User: The target is a monooxygenase with this sequence: MYGLTVRWSLADAPADVEEQLRNYVHDTSLARFTGMPGLRFKTWRMRPGEWFEGTYVFATARARDDFAADFAAKAADSPGSRIIGAPPAHQETFEVVAVAEGGEGFSAGPGPALAPSDDHEH

The starting nanobody, numbered sequentially rather than by an antibody scheme, is: QVQLVESGGGLVQAGGSLRLSCAASGFTASIVLTGWYRQAPGKEREFVAAIERLFSRTYYADSVKGRFTISRDNAKNTVYLQMNSLKPEDTAVYYCAVDTMFISPDPEDMDYWGQGTQVTVSS

Predicted complex (target, then binder):
Amino acid sequence: MYGLTVRWSLADAPADVEEQLRNYVHDTSLARFTGMPGLRFKTWRMRPGEWFEGTYVFATARARDDFAADFAAKAADSPGSRIIGAPPAHQETFEVVAVAEGGEGFSAGPGPALAPSDDHEH
Amino acid sequence: QVQLVESGGGLVQAGGSLRLSCAASGFTASIVLTGWYRQAPGKEREFVAAIERLFSRTYYADSVKGRFTISRDNAKNTVYLQMNSLKPEDTAVYYCAVDTMFISPDPEDMDYWGQGTQVTVSS
């Protein structure tokens, strides 16, 4: 599988950047990548005050390379860059050697990865 | 994944008004920018107006500033273009377009396009 990571520095970002990024991810970016052709999955990762990152796993090298080239060309116009006030610090591709699904399985949706404790509320 | 349906085009006299609508369906939560573009016969497609979904900024071509207003109704997933003080040079096919990745009004960056609606302004 074919990996891409895009990382922003948060060192000089606005004081409320983490809340704005969480809201953007939950309200908009999650929908953009849900069901996206060629994408296996994406994680949005953050260390508050330090960095924000999107990490992608694509099914094919072409899907990754096409996305990576388009993103690299337009990165300053991404909503993440607008929220942070800077373009990504770096963008890199990598080989995904393996993915293992643990005994708890995958949980798609907003982070933290806590499912609602009462899925019987319907 | 996003579908766009334009409406509100037609024939109007110079100085008149029209309101265009762009109704979005599908994965509309992914939309970050909605724009209106126009193409007159024999001319390149040109930017008219855009609105950010996330940050509420609006953008206008110089030729329409003060006459056209872009707005949105999030409950209906609809973007409007209010066109006032219309001129014969505003005659064109008007297209709605959206982007789901970048806040850039460049028509080459748009992911999804509507079919277009004709606006004709008679003198």

The structures are modeled, so every effect on binding is a prediction and not a measurement.

The first step is T100->L in the binder's CDR3, where T100 hydrogen-bonds to target R32 through its side chain and backbone. What happens?

Reply: The mutation is predicted to be very harmful, and the starting design remains the parent sequence. The variant cannot be placed reliably on the target, so its contacts are unknown. Leucine has no hydroxyl to offer the arginine, and its extra bulk may also disturb the backbone bond.

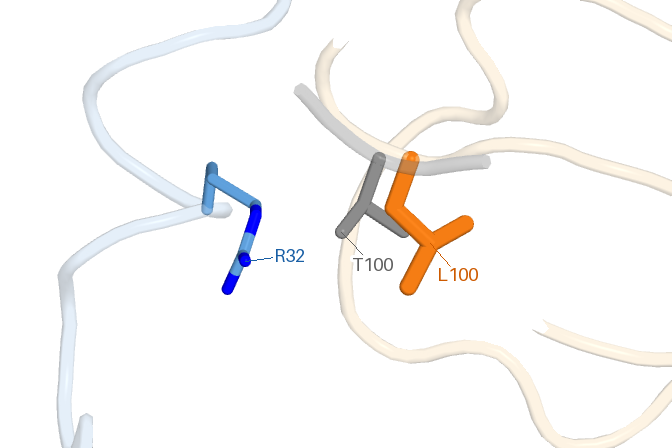
T100->L beside target R32, with the old side chain in gray, the new one in orange and the target in blue. Only one of the repeated predictions is pictured each time, with dashes for its possible hydrogen bonds; only those that persist from model to model count as bonds in the text.

User: In CDR2, binder R53 hydrogen-bonds to target T28. What does R53->K do?

Reply: Predicted affinity increases, and K53 enters the parent sequence. Lysine keeps the bond to T28 and adds one to the backbone of target D27. Elsewhere, binder L54 trades its contact with target T28 for I83, and the backbone of binder I103 gains a hydrogen bond to target R82. The charge is unchanged, so the benefit may come from lysine's smaller tip fitting better against this helix.

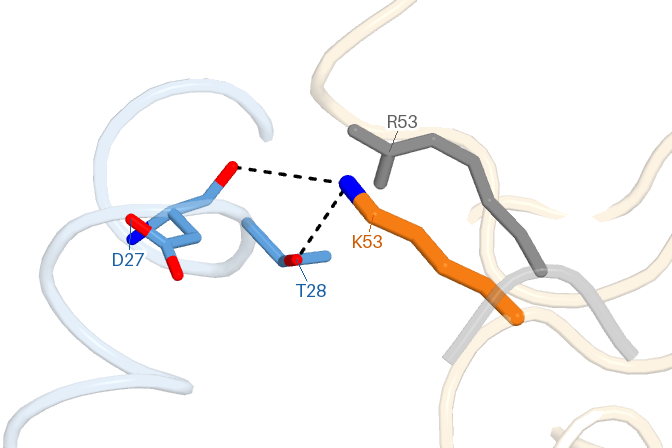
R53->K with target D27 and T28.

User: Binder D109, in CDR3, lies against target K74 and forms a salt bridge with it. How does D109->Q fare?

Reply: It is computed to be unfavorable, so D109 stays. Glutamine still touches K74, but a neutral amide cannot form the salt bridge, which is the likely cost. Other contacts shift too: binder S30 moves from target R32 toward D27 and T28, and binder A29 meets R32. In CDR3, T100 loses its backbone bond to target R32, and F102 loses contact with target D70.

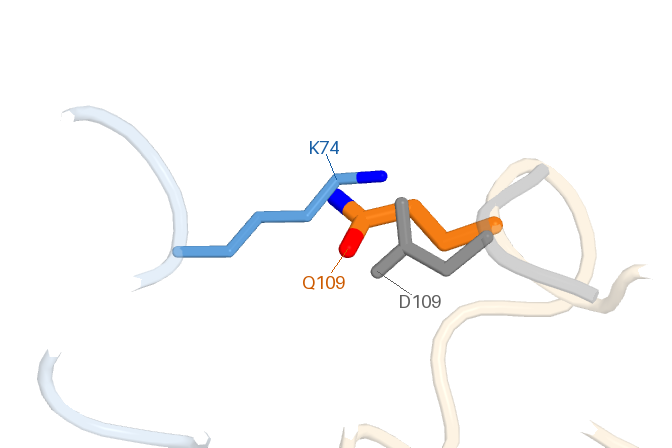
D109->Q with target K74.

User: What about V32->T in CDR1, where the binder's valine rests on target P79?

Reply: This is a predicted loss, and the parent sequence keeps valine. Threonine has nearly the same shape and still contacts P79. It replaces a methyl with a hydroxyl, however, and a polar group probably gains too little beside the proline ring to repay the cost of shedding water.

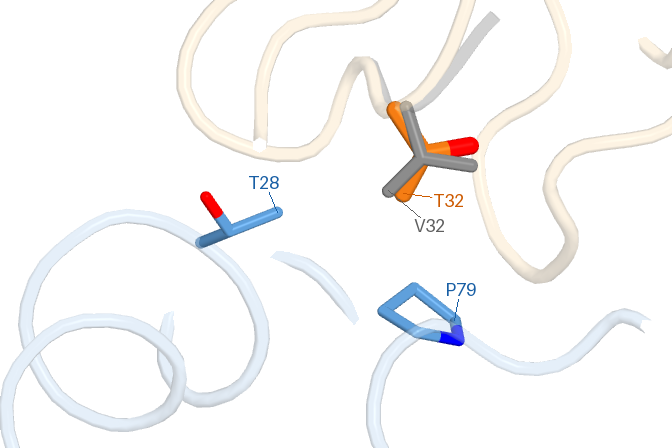
V32->T with target T28 and P79.

User: Binder F102, in CDR3, sits among target D70, F71, K74, D77 and S78. What follows from F102->D?

Reply: Predicted affinity decreases sharply, and the mutation is dropped. No dependable bound arrangement emerges. Aspartate removes the broad ring surface and would bring a negative charge near target D70 and D77, which plausibly outweighs any attraction to K74.

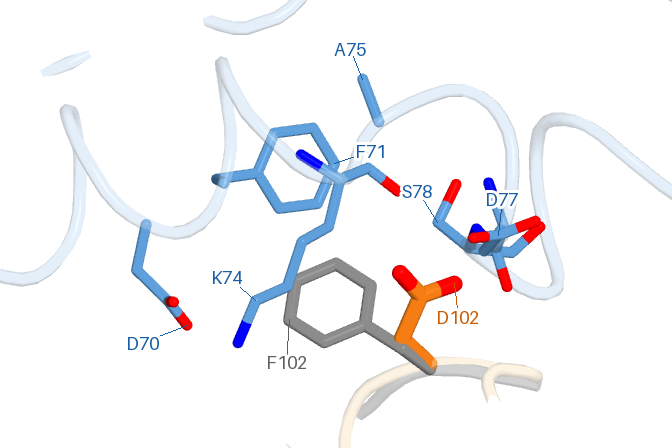
F102->D laid onto the parent sequence's pose, with target D70, F71, K74, D77 and S78.

User: Its neighbor I103 makes backbone hydrogen bonds with target D77 and R82 and nestles against P79 and R82. What does I103->A give?

Reply: It gives a large predicted loss, so I103 is retained. The variant's position on the target is uncertain. Alanine has the same backbone groups available for bonding, which suggests that the isoleucine side chain matters, perhaps by covering P79 and holding the loop where those bonds can form.

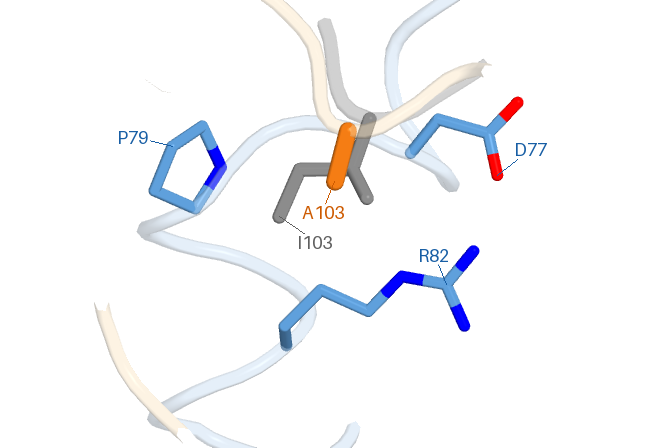
I103->A with target D77, P79 and R82.

User: Binder K53 hydrogen-bonds to target T28 and the backbone of D27. How about K53->S?

Reply: The variant is predicted to bind much more weakly, and lysine stays. The modeled complex is too uncertain to read contacts from. Serine can form hydrogen bonds, but it is probably too short to reach these partners, and it lacks the positive charge that lysine and arginine share.

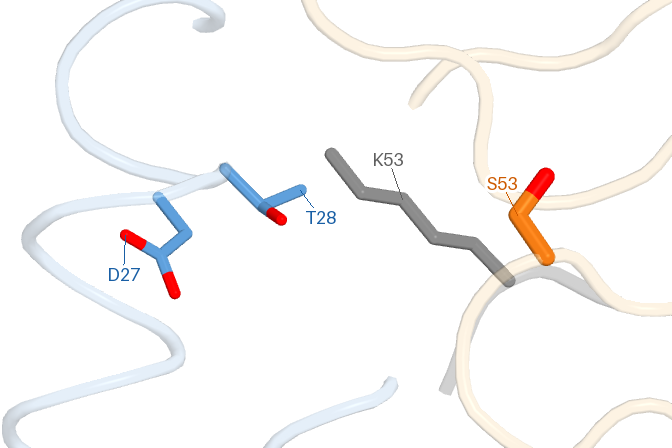
K53->S with target D27 and T28.

User: T100->L comes up again, now with K53 in the parent sequence and binder T100 still hydrogen-bonded to target R32. What is the result here?

Reply: It is again computed to be strongly unfavorable, and T100 is kept. As before, the binder has no trustworthy placement. The same result in both backgrounds supports the idea that a small polar residue suits the spot beside target R32.

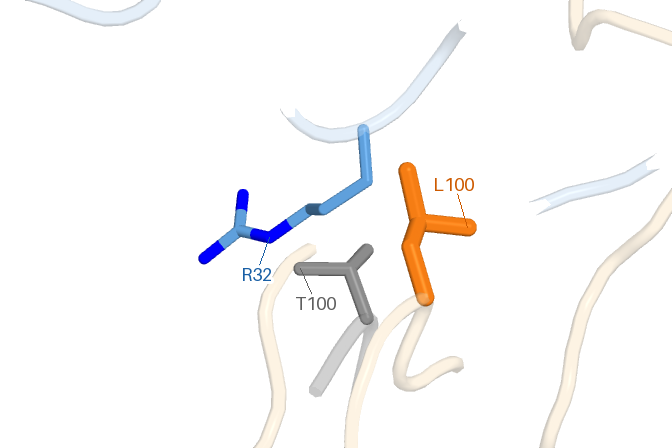
T100->L with target R32.

User: In the parent sequence, binder F55 in CDR2 only grazes target Q20 and R82. What does F55->L do?

Reply: It is predicted to be very harmful and is not carried forward. Leucine just brushes Q20, and binder K53 loses its bond to the backbone of target D27. These small changes do not explain so large an effect. The ring might help shape CDR2, but that is speculation.

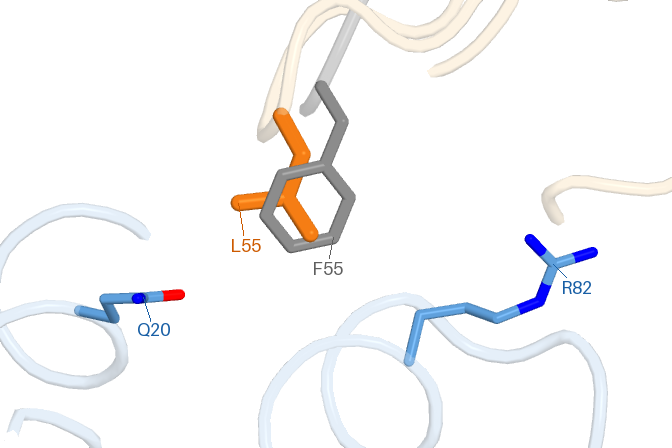
F55->L with target Q20 and R82.

User: Back at binder F102, whose ring contacts target D70, F71, K74, D77 and S78, what happens with F102->L?

Reply: Predicted affinity decreases greatly, leaving phenylalanine in place. The leucine variant has no well-defined binding mode. Since both a charged and a nonpolar replacement fare badly, hydrophobicity alone seems insufficient. The site probably favors a large, flat ring against target F71 and the long side chain of K74.

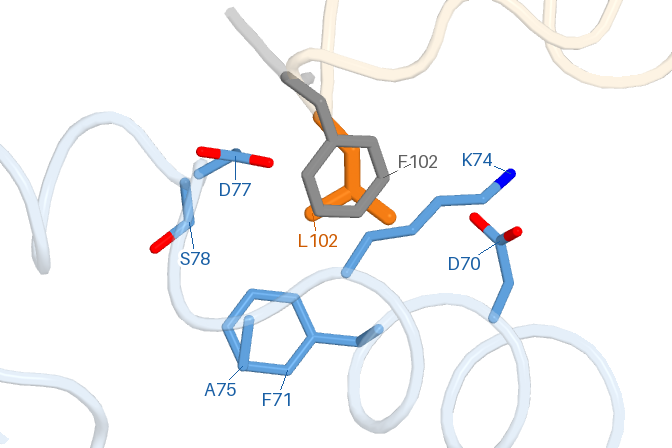
F102->L with target D70, F71, K74, D77 and S78.

User: And I103->Y? The binder's isoleucine touches target P79 and R82, with its backbone bonded to D77 and R82.

Reply: That is a large predicted loss, and the parent sequence is unchanged. New contacts cannot be assigned with confidence. Taken with the alanine result, this suggests a close fit, in which alanine fills too little space and tyrosine is too bulky or the wrong shape.

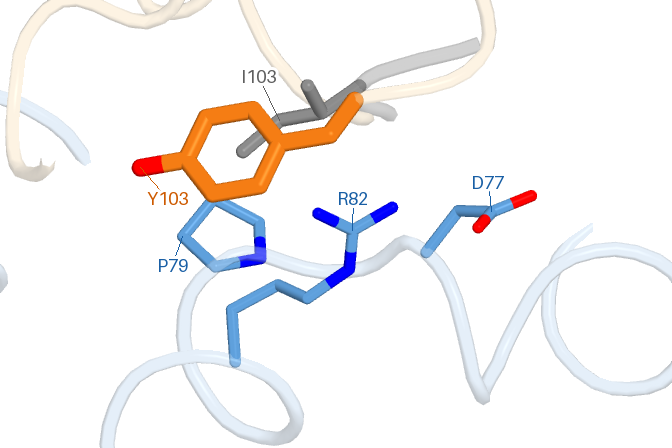
I103->Y with target D77, P79 and R82.

User: The next step is V32->E, at the binder valine that contacts target P79. How does it compare?

Reply: It is computed to be highly unfavorable, so V32 remains. Where this variant would sit is unclear. Glutamate is longer and charged, and would be costly to bury against proline. The milder predicted loss with threonine fits the same preference for a small nonpolar side chain.

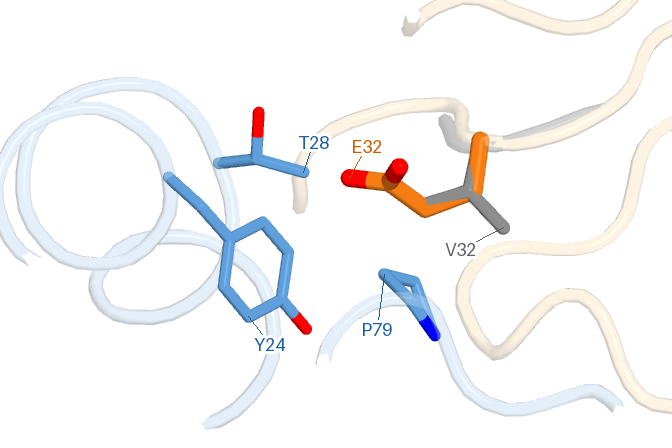
V32->E laid onto the parent sequence's pose, with target Y24, T28 and P79.

User: Binder S104, in CDR3, touches target D77. What comes of S104->R?

Reply: The variant is predicted to bind more tightly, and R104 joins K53 in the parent sequence. Arginine keeps the contact with D77, forms a salt bridge to it and also lies along target K74. Binder K53 loses its bond to the target D27 backbone, while binder D109 stops packing against K74 but retains its salt bridge. The new charge pair and added surface probably outweigh those losses.

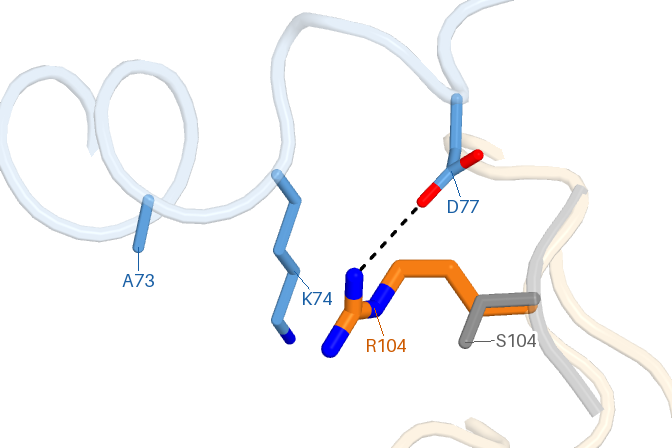
S104->R with target A73, K74 and D77.

User: Binder L54, in CDR2, now leans on target P79 and I83. What is the effect of L54->P?

Reply: Predicted affinity decreases, and leucine is kept. Proline touches P79 but no longer reaches I83. Binder F55 picks up I83, and binder E52 forms a salt bridge with target R82, yet these apparently do not compensate. Proline's shorter reach or its constraint on the backbone could be responsible.

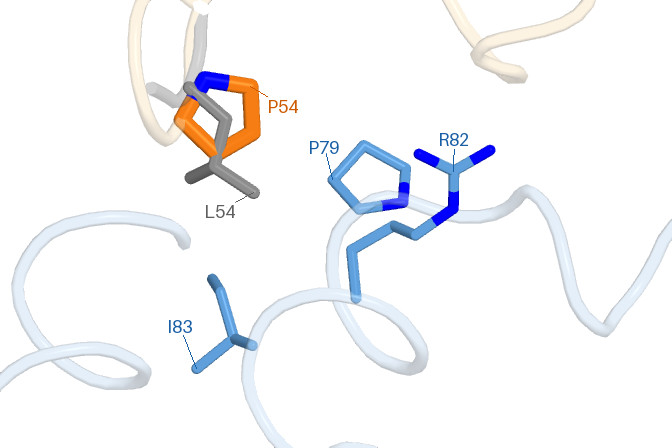
L54->P with target P79, R82 and I83.

User: In CDR1, binder S30 sits against target A31 and R32. What about S30->T?

Reply: The mutation is predicted to be harmful, so serine stays. Threonine contacts target T28 instead, and binder A29 takes up the contact with R32. Binder K53 loses its hydrogen bond to T28, and binder F102 loses target D70 and D77. The added methyl may nudge the binder enough to loosen contacts in the other loops.

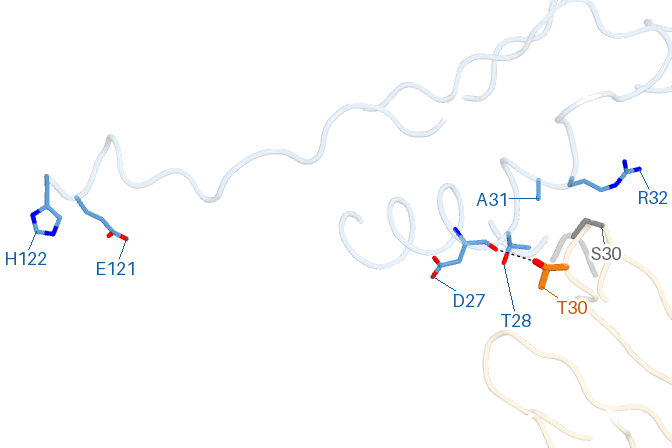
S30->T with target D27, T28, A31 and R32.

User: Binder E52, in CDR2, pairs with target R82 in the starting design but has no persistent target contact in the parent sequence. What does E52->D change?

Reply: Predicted affinity is essentially unchanged, and the parent sequence keeps E52. Aspartate finds no lasting partner either, although binder L54 gains a contact with target Y24 and binder F55 with target I83. Shortening a side chain that is not engaged, while preserving its charge, probably matters little.

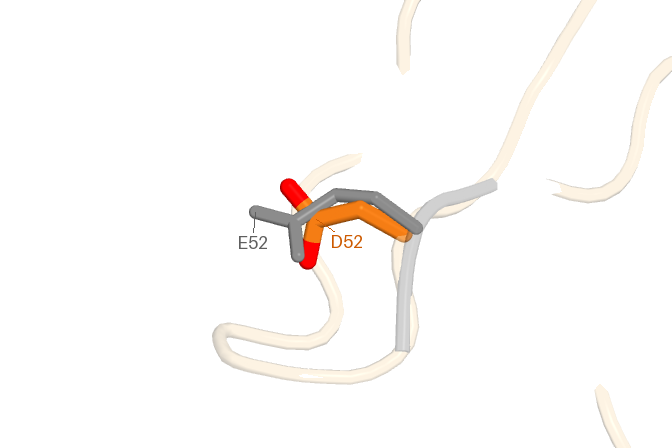
E52->D, with no target residue near enough to be drawn.

User: Which design is best overall, and what does this target want from a binder?

Reply: The best design carries R53->K + S104->R: QVQLVESGGGLVQAGGSLRLSCAASGFTASIVLTGWYRQAPGKEREFVAAIEKLFSRTYYADSVKGRFTISRDNAKNTVYLQMNSLKPEDTAVYYCAVDTMFIRPDPEDMDYWGQGTQVTVSS

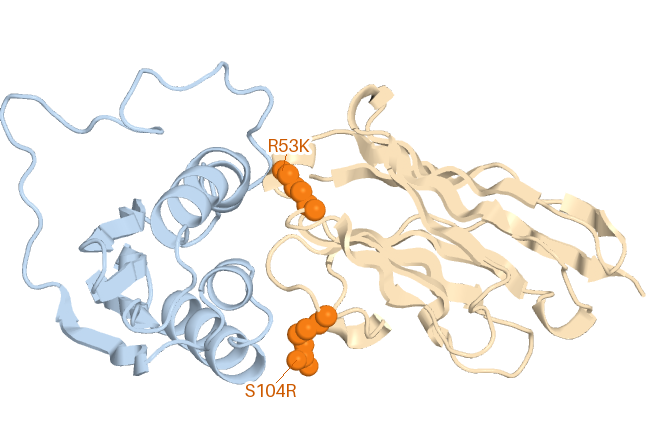
The whole complex, with the target in pale blue, the binder in pale orange and the side chains from R53->K + S104->R as orange spheres.

It is predicted to bind much more tightly than the starting nanobody, though confidence in its modeled interface is moderate.

The predictions favor a closely fitted nonpolar core built on the binder's CDR3, with an aromatic ring at 102 against target F71 and K74, and a medium-sized, branched residue at 103 whose backbone bonds to target D77 and R82. Binder M101 contacts target R32, F33, F67 and F71, but no step tests it. From the other loops, a small nonpolar residue at 32 covers target P79, and leucine at 54 spans P79 and I83.

Around that core, the predictions favor matched polar partners: binder R104 with target D77, binder D109 with target K74, binder T100 with target R32, and binder K53 with target T28. They also favor keeping the binder's small S30 and, for unclear reasons, F55, while position 52 accepts either acidic residue.

The binder changes they disfavor are polarity or charge at 32, loss of the ring at 55 or 102, a much smaller or larger residue at 103, proline at 54, and replacements that remove the polar pairing at 53, 100 or 109.